What makes a better nanobody against a bacterial phosphoribosylpyrophosphate synthetase

The target is a bacterial phosphoribosylpyrophosphate synthetase, possibly just one domain of it, and the binder is a nanobody.

Target sequence: MSKYNYDTLSEALEDLKERGYTADFGLRPYCLECLRLQLELGAGEFEVDEVHQFKDARRPAQVSSAVYAISSNKGIKGVLVDTRGVCADSVIPEMALKLGKSHLH

Starting nanobody: QVQLQESGGGLVQAGGSLRLSCAASGSGYIIIIMGWYRQAPGKEREFVATITDDGRTRYADSVKGRFTISRDNAKNTVYLQMNSLKPEDTAVYYCAVYSVRKNGDGRVYEYWGQGTQVTVSS

Predicted structure:
Amino acid sequence: MSKYNYDTLSEALEDLKERGYTADFGLRPYCLECLRLQLELGAGEFEVDEVHQFKDARRPAQVSSAVYAISSNKGIKGVLVDTRGVCADSVIPEMALKLGKSHLH
Amino acid sequence: QVQLQESGGGLVQAGGSLRLSCAASGSGYIIIIMGWYRQAPGKEREFVATITDDGRTRYADSVKGRFTISRDNAKNTVYLQMNSLKPEDTAVYYCAVYSVRKNGDGRVYEYWGQGTQVTVSS
């Protein structure tokens, strides 16, 4: 379990930014991508430091959101936000294991 | 702080070539990504090319096959070889770097040069 608890996605993002997680990563099948930096990180090039999950009580489907705090092997830290509850089955196995979708909270 | 100085711009005929250079100076930072962006009059700044400290490159579709980015890590200098230049390549070209502080918290810092004019005549 993470030592940090947040009530909202916005609260998590604000605190993570204050702790140096300032890059914004998107999920691609074989990597994380930060378009602003034009940077790709393969599964062996990052670690997941924290995972925080949130439910949107205003939505009938109770779609889960998650934010991942990412540390790269280049010293850059950032976040990956998954607000759609996207099935990560579209990523290669190494990425799925690294993100630990079935075992992360 | 990181300071950037571009050079190598100028006027060239369509089909010609130019090589841009950008030297980074400063201490206390590790420069991870270096790149080139450009801005034509009346348009927004756009991505041209980037290169990481381990040599991985990205290019805008509009310049692929014509432009080549390279870097010399010992000199903290990035180069842009521009071949087969077209009038639509006319712009101010800006050097940019993304860095982290030595012993920092992983926060990325962004620095920009003053720009160098490239003009391609038809």

The site spans helix, strand and loop. It includes the target's Lys17 to Ala23, the stretch from Glu33 to Glu40, Glu45, and Lys74 to Lys77. Numbering runs sequentially along each chain, without an antibody scheme, and every mutation is in the nanobody. All structures and binding effects here are computed, not measured in a lab.

1. The first candidate is G106Y/R107E/V108H, in CDR3. Gly106 pairs backbones with the target's Lys77, Arg107 hydrogen bonds to the backbone of its Lys17 and Glu18, and Val108 bonds to its Thr22 and packs on Leu37. Computed binding drops sharply, and no reliable pose emerges. Added bulk and a reversed charge may disrupt the loop's fit, though the effects can't be separated.

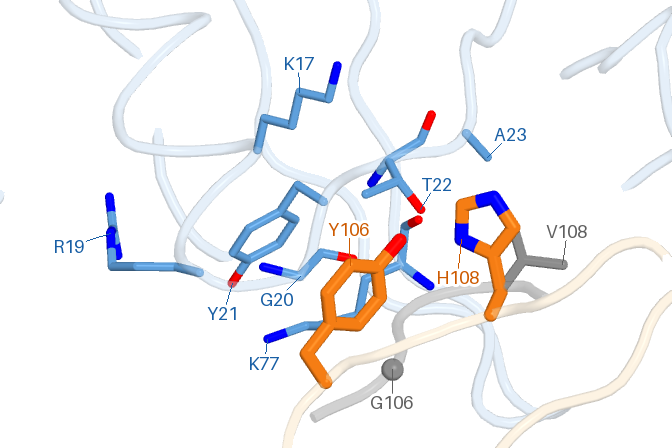
G106Y and V108H overlaid on the earlier pose near target Thr22 and Lys77, with old side chains gray, new ones orange and target residues blue. Dashes in these pictures mark polar contacts in a single prediction; the text counts only contacts that most of the models share.

2. I33V shortens a CDR1 side chain resting on the target's Leu37 and Leu39. Computed binding goes down a long way. Valine only grazes those leucines, so losing a methyl group probably leaves this hydrophobic patch underfilled.

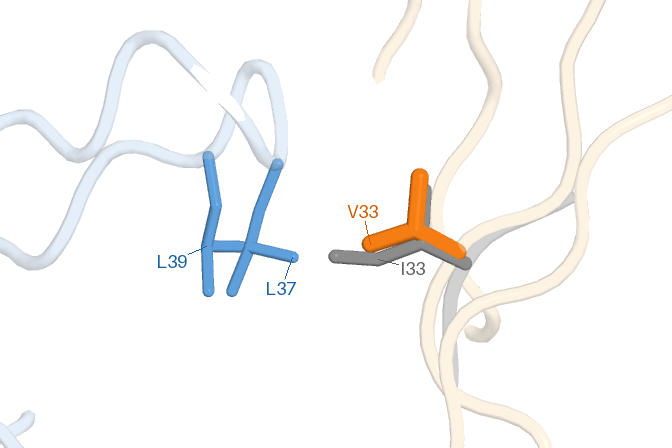
I33V beside target Leu37 and Leu39.

3. Y98F removes the hydroxyl from a CDR3 tyrosine that packs on the target's Leu37 and hydrogen bonds to its Arg36 backbone. Computed binding goes up, making this the running best. Phenylalanine keeps the packing without the bond. Perhaps that bond never repaid the cost of taking the hydroxyl out of water.

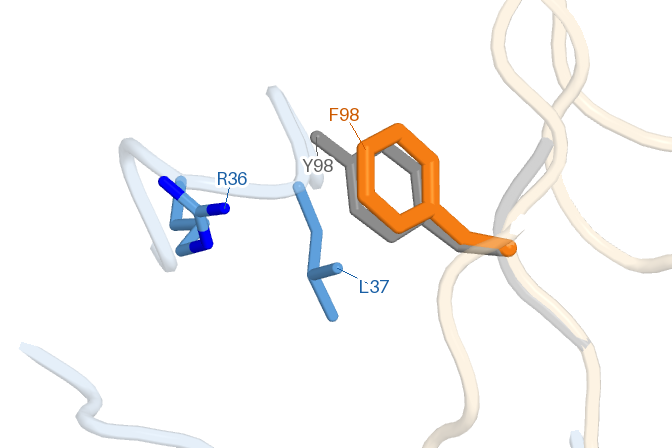
Y98F beside target Arg36 and Leu37.

4. In I30N/I32V/K102R, only CDR1's Ile32 has steady partners, the target's Lys74 and Ile76. Computed binding hardly moves, and the mutations are not kept. Val32 preserves the packing while Asn30 and Arg102 make no lasting contact, which likely explains the tolerance.

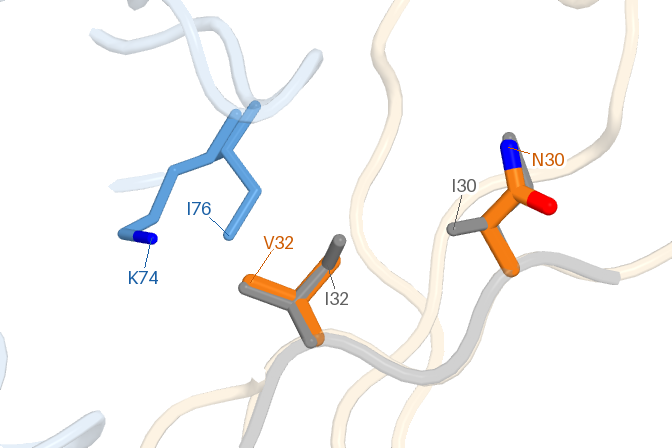
I32V and I30N with target Lys74 and Ile76.

5. D105N neutralizes a CDR3 residue whose backbone bonds to the target's Lys77. The running best stays, since computed binding is about the same. Asn105 keeps that bond, although the nanobody's Arg107 loses its link to target Glu18. The charge at 105 seems dispensable.

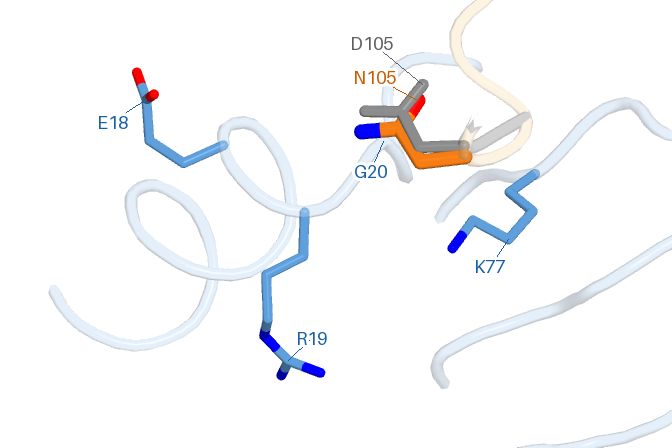
D105N near target Glu18, Arg19, Gly20 and Lys77.

6. T50S/F98L/D105T alters CDR2's Thr50, which packs on the target's Gln38, along with Phe98 on its Leu37 and Asp105 at its Lys77. The result is a steep fall in computed binding, with no dependable pose. Smaller side chains at 50 and 98 could thin the packing, or branched Thr105 could strain the loop.

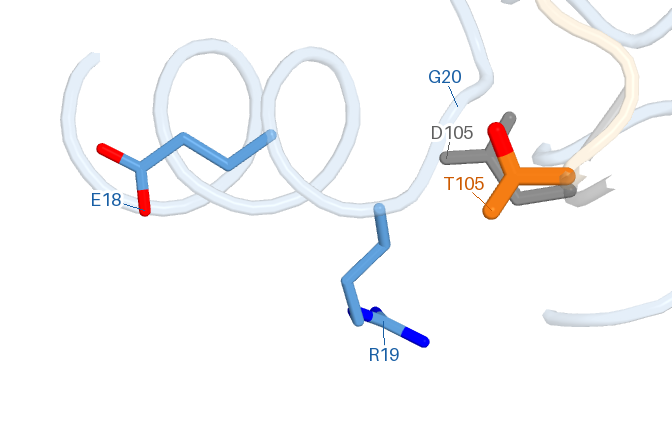
D105T near target Glu18, Arg19 and Gly20.

7. Next is T52R/D54H/F98Y. In CDR2, Thr52 brushes the target's Leu39 and Lys74, and Asp54 forms a salt bridge with that lysine; Phe98 lies on target Leu37. Computed binding goes far down, and the placement is uncertain. Removing an acid and adding an arginine beside Lys74 plausibly causes repulsion, on top of restoring the less favored tyrosine.

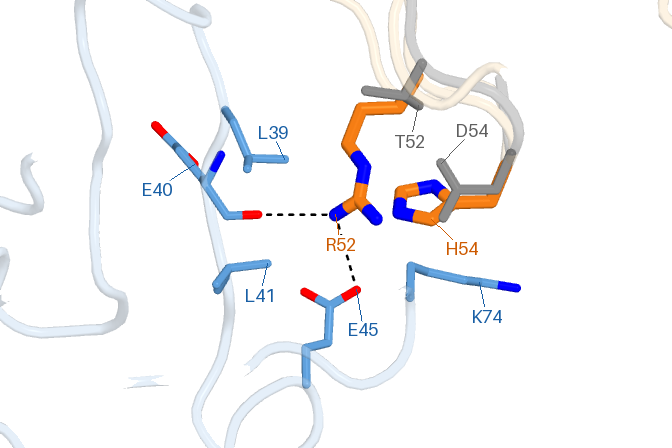
T52R and D54H around target Leu39, Glu45 and Lys74.

8. I32W/I33Y/F98E replaces residues that cover the target's Lys74, Ile76, Leu37 and Leu39. A large loss in computed binding follows, without a trustworthy pose. The big rings may crowd this surface, and glutamate is a poor chemical partner for leucine.

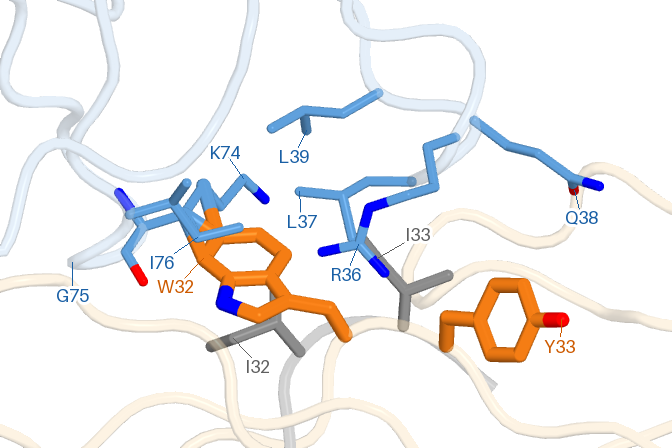
I32W and I33Y near target Leu37, Leu39, Lys74 and Ile76.

9. I33V/V100R/D105N changes Ile33 on the target's leucines, CDR3's Val100 on its Ile76, and Asp105 at its Lys77. Computed binding falls heavily. Arg100 bonds to the target's Lys74 backbone and packs along Lys74 to Ile76, and Asn105 keeps its bond. However, Val33 scarcely reaches Leu37, and the nanobody's Ile32 loses target Ile76. I33V was already costly alone, so arginine's own effect is unclear.

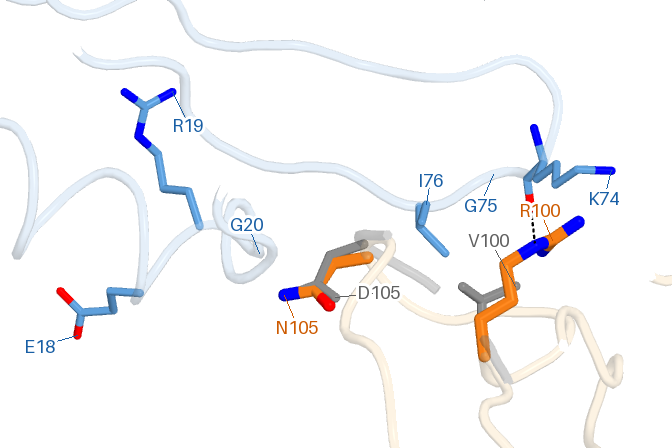
V100R and D105N with target Glu18 to Gly20 and Lys74 to Ile76.

10. T50V/F98Y/G106D involves the residues meeting the target's Gln38, Leu37 and Lys77, respectively. Down goes computed binding, by a wide margin, and the pose is unresolved. Aspartate might seem suited to a lysine, but Gly106 binds backbone to backbone, in a shape that may need glycine. The other mutations could contribute too.

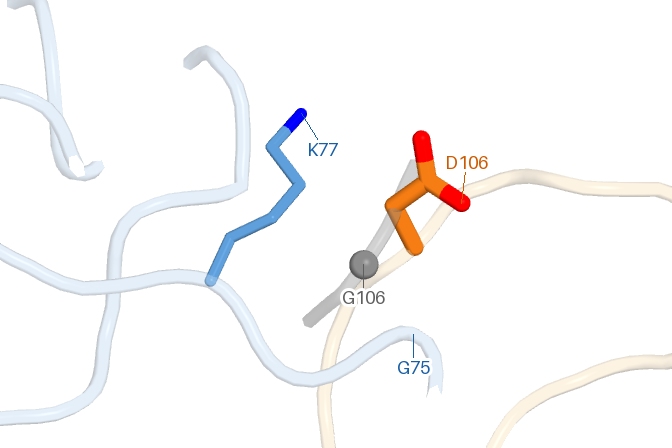
D106, from the G106D mutation, near target Gly75 and Lys77.

11. D105W puts a large ring on the residue whose backbone bonds to the target's Lys77. Computed binding drops steeply, and no convincing pose is found. Since asparagine is tolerated here, bulk or hydrophobicity is a likelier problem than lost charge.

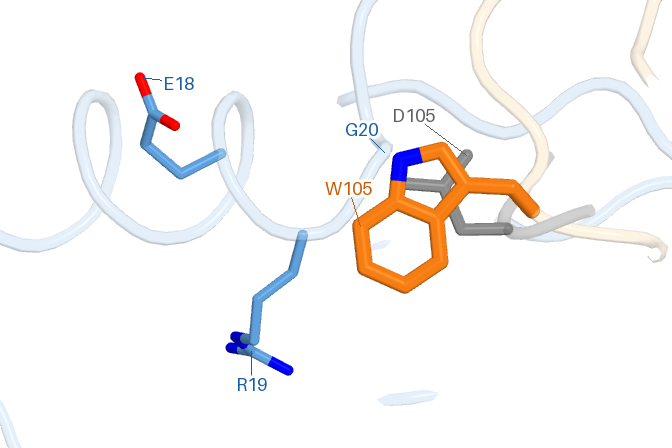
D105W near target Glu18, Arg19 and Gly20.

12. T50V/R107L/E110T replaces Thr50 on the target's Gln38, Arg107 at its Lys17 and Glu18, and CDR3's Glu110, which forms a salt bridge with its Arg36. Computed binding ends up much lower, with no settled pose. Leucine lacks arginine's hydrogen bond donors and threonine cannot form a salt bridge, so either loss may matter.

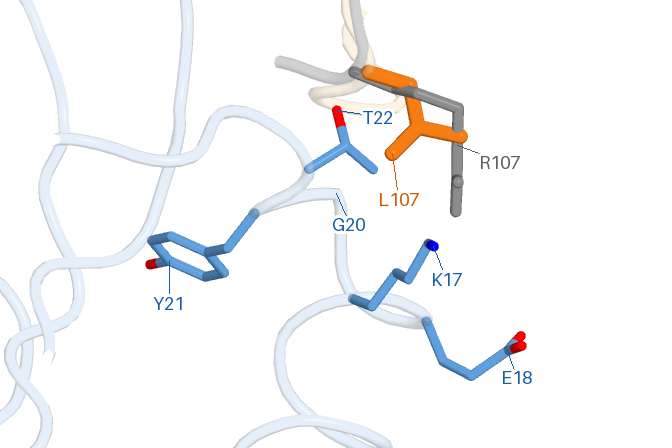
R107L overlaid on the earlier pose near target Lys17, Glu18 and Thr22.

13. D54G/D105S/R107E changes the partners of the target's Lys74, Lys77 and Lys17/Glu18 backbone. Computed binding sinks a long way, and the model cannot place the nanobody reliably. Gly54 gives up a salt bridge, and Glu107 would probably be unwelcome near backbone carbonyls at a helix end.

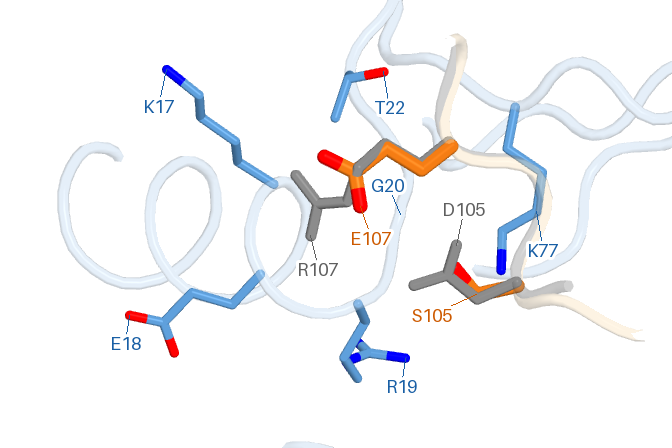
R107E and D105S near target Lys17 to Gly20, Thr22 and Lys77.

14. I33V/F98Y/E110G alters Ile33 and Phe98 on the target's leucine patch, plus Glu110 against its Arg36. There is a large decline in computed binding. Tyr98 regains its bond to the Arg36 backbone, but Val33 hardly meets Leu37 and Gly110 has no steady partner. Valine and tyrosine have each fared worse separately, so the salt bridge's share is unknown.

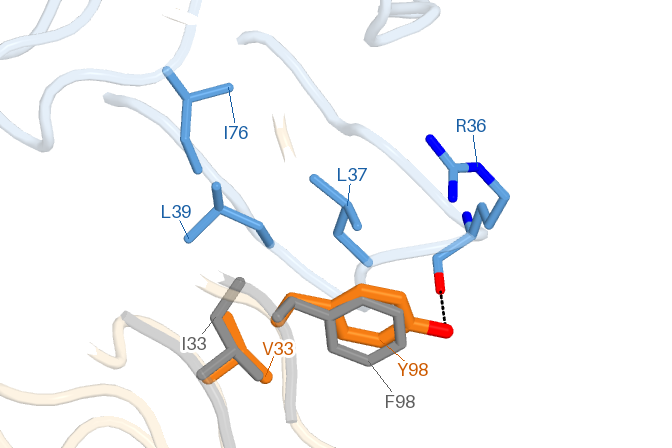
F98Y and I33V with target Arg36, Leu37, Leu39 and Ile76.

15. D54G alone removes an acid that pairs with the target's Lys74 but also sits near its like-charged Glu45. Computed binding goes down sharply, leaving no credible pose. The salt bridge apparently outweighs the repulsion, though glycine may also loosen CDR2. This mutation could by itself account for candidate 13.

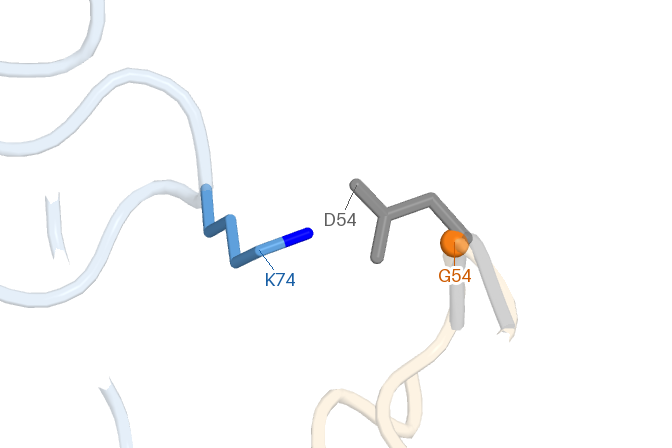
D54G overlaid on the earlier pose beside target Lys74.

16. I33V/R58M/G106H changes Ile33 on the target's leucines, Gly106 at its Lys77, and CDR2's Arg58, which forms salt bridges with its Glu33 and Glu40 and bonds to Gln38. Computed binding is far weaker and the pose doubtful. Methionine cannot pair with those acids, but the accompanying mutations are suspects too.

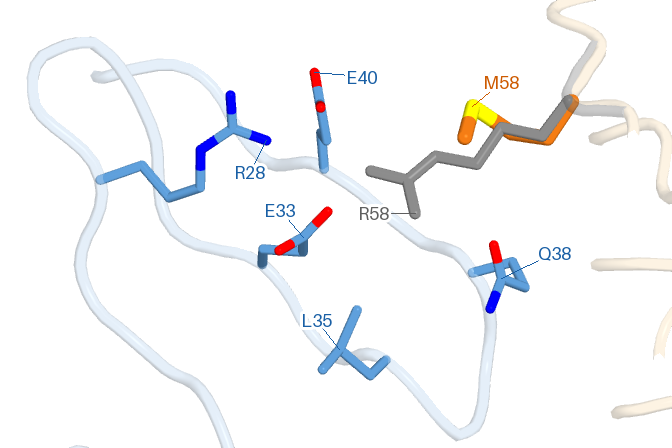
R58M overlaid on the earlier pose near target Glu33, Gln38 and Glu40.

17. V108G strips the side chain from a residue that packs on the target's Leu37 and Ile76 and bonds through its backbone to Thr22. Computed binding plunges, with no clear pose. Glycine could still make that bond, so lost packing or extra loop flexibility is the likely cause.

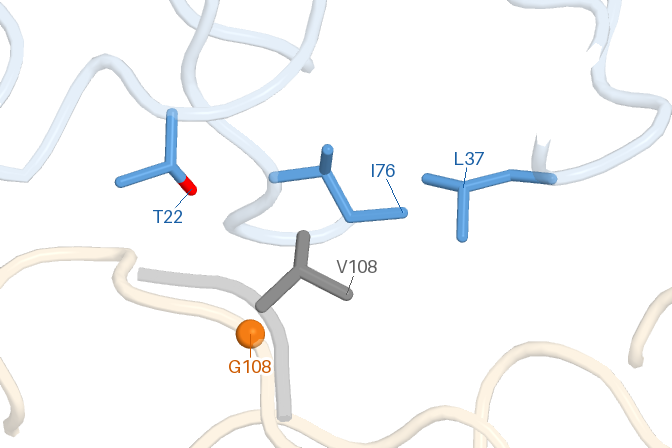
V108G with target Thr22, Leu37 and Ile76.

18. I32V/T52V/D53N changes Ile32 on the target's Lys74 and Ile76, Thr52 at the fringe of its Leu39 and Lys74, and CDR2's Asp53, another salt bridge partner of Lys74. Computed binding goes up, and all three mutations join Y98F in the running best. Val32 keeps its contacts, Val52 packs on Lys74, and Asn53 only skims it. Nonpolar contact with the lysine's carbon chain may be worth more than another acid, but no mutation is isolated.

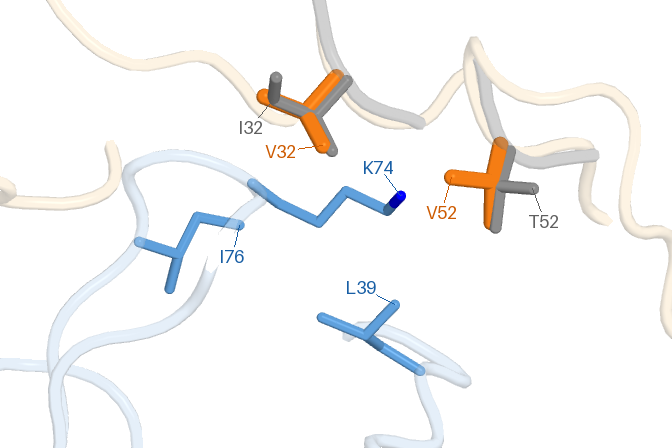
I32V and T52V with target Leu39, Lys74 and Ile76.

19. I33V, on this new background, again shortens the residue covering the target's Leu37 and Leu39. Computed binding is essentially level, so Ile33 stays. Val33 makes only faint contact with Leu37, but the nanobody's Val52 now packs on target Leu39. That may fill the gap thought to have hurt candidate 2.

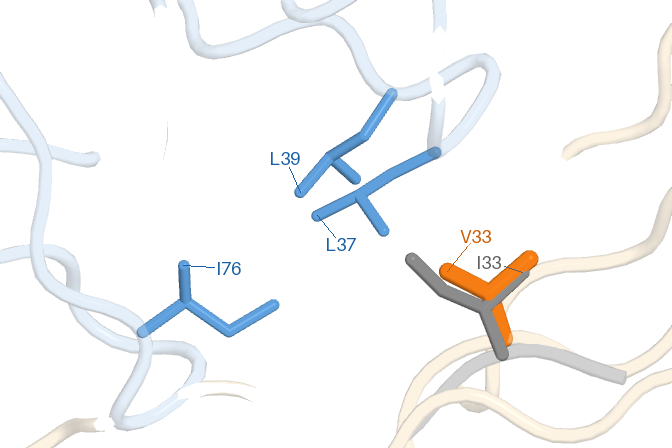
I33V with target Leu37, Leu39 and Ile76.

The best design overall is candidate 18, carrying I32V/T52V/D53N/Y98F. Its computed binding is better than the start's, and its interface is predicted with confidence.

Final nanobody: QVQLQESGGGLVQAGGSLRLSCAASGSGYIIVIMGWYRQAPGKEREFVATIVNDGRTRYADSVKGRFTISRDNAKNTVYLQMNSLKPEDTAVYYCAVFSVRKNGDGRVYEYWGQGTQVTVSS

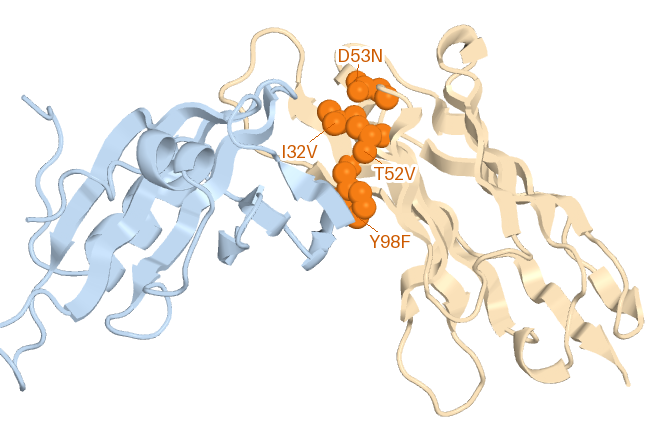
The final complex, with the target pale blue, the nanobody pale orange and side chains that differ from the start as orange spheres.

The predictions favor nonpolar cover for the target's Leu37, Leu39 and Ile76 and the carbon chain of its Lys74. The nanobody supplies this with Ile33, Phe98 and valines at 32, 52, 100 and 108. Phenylalanine is preferred to tyrosine at 98, and shortening Ile33 is tolerated only in the background containing Val52.

Around that patch, the predictions favor matched charges. The best evidence is for nanobody Asp54 against target Lys74, whereas Asp53 can be given up. The nanobody's Arg56 and Arg58 face the target's Glu45, Glu33 and Glu40, its Glu110 faces Arg36, and its Phe47 and Thr50 pack on Gln38, though none of these is tested alone.

In CDR3, the predictions favor preserving the hydrogen bonds from positions 105 to 108 to the target's Lys77 and its Lys17 to Thr22 stretch. That means aspartate or asparagine at 105 and, on evidence from combined mutations only, glycine at 106 and arginine at 107. They argue against tryptophan at 105 and glycine at 54 or 108, and less certainly against large rings or an acid on the hydrophobic patch.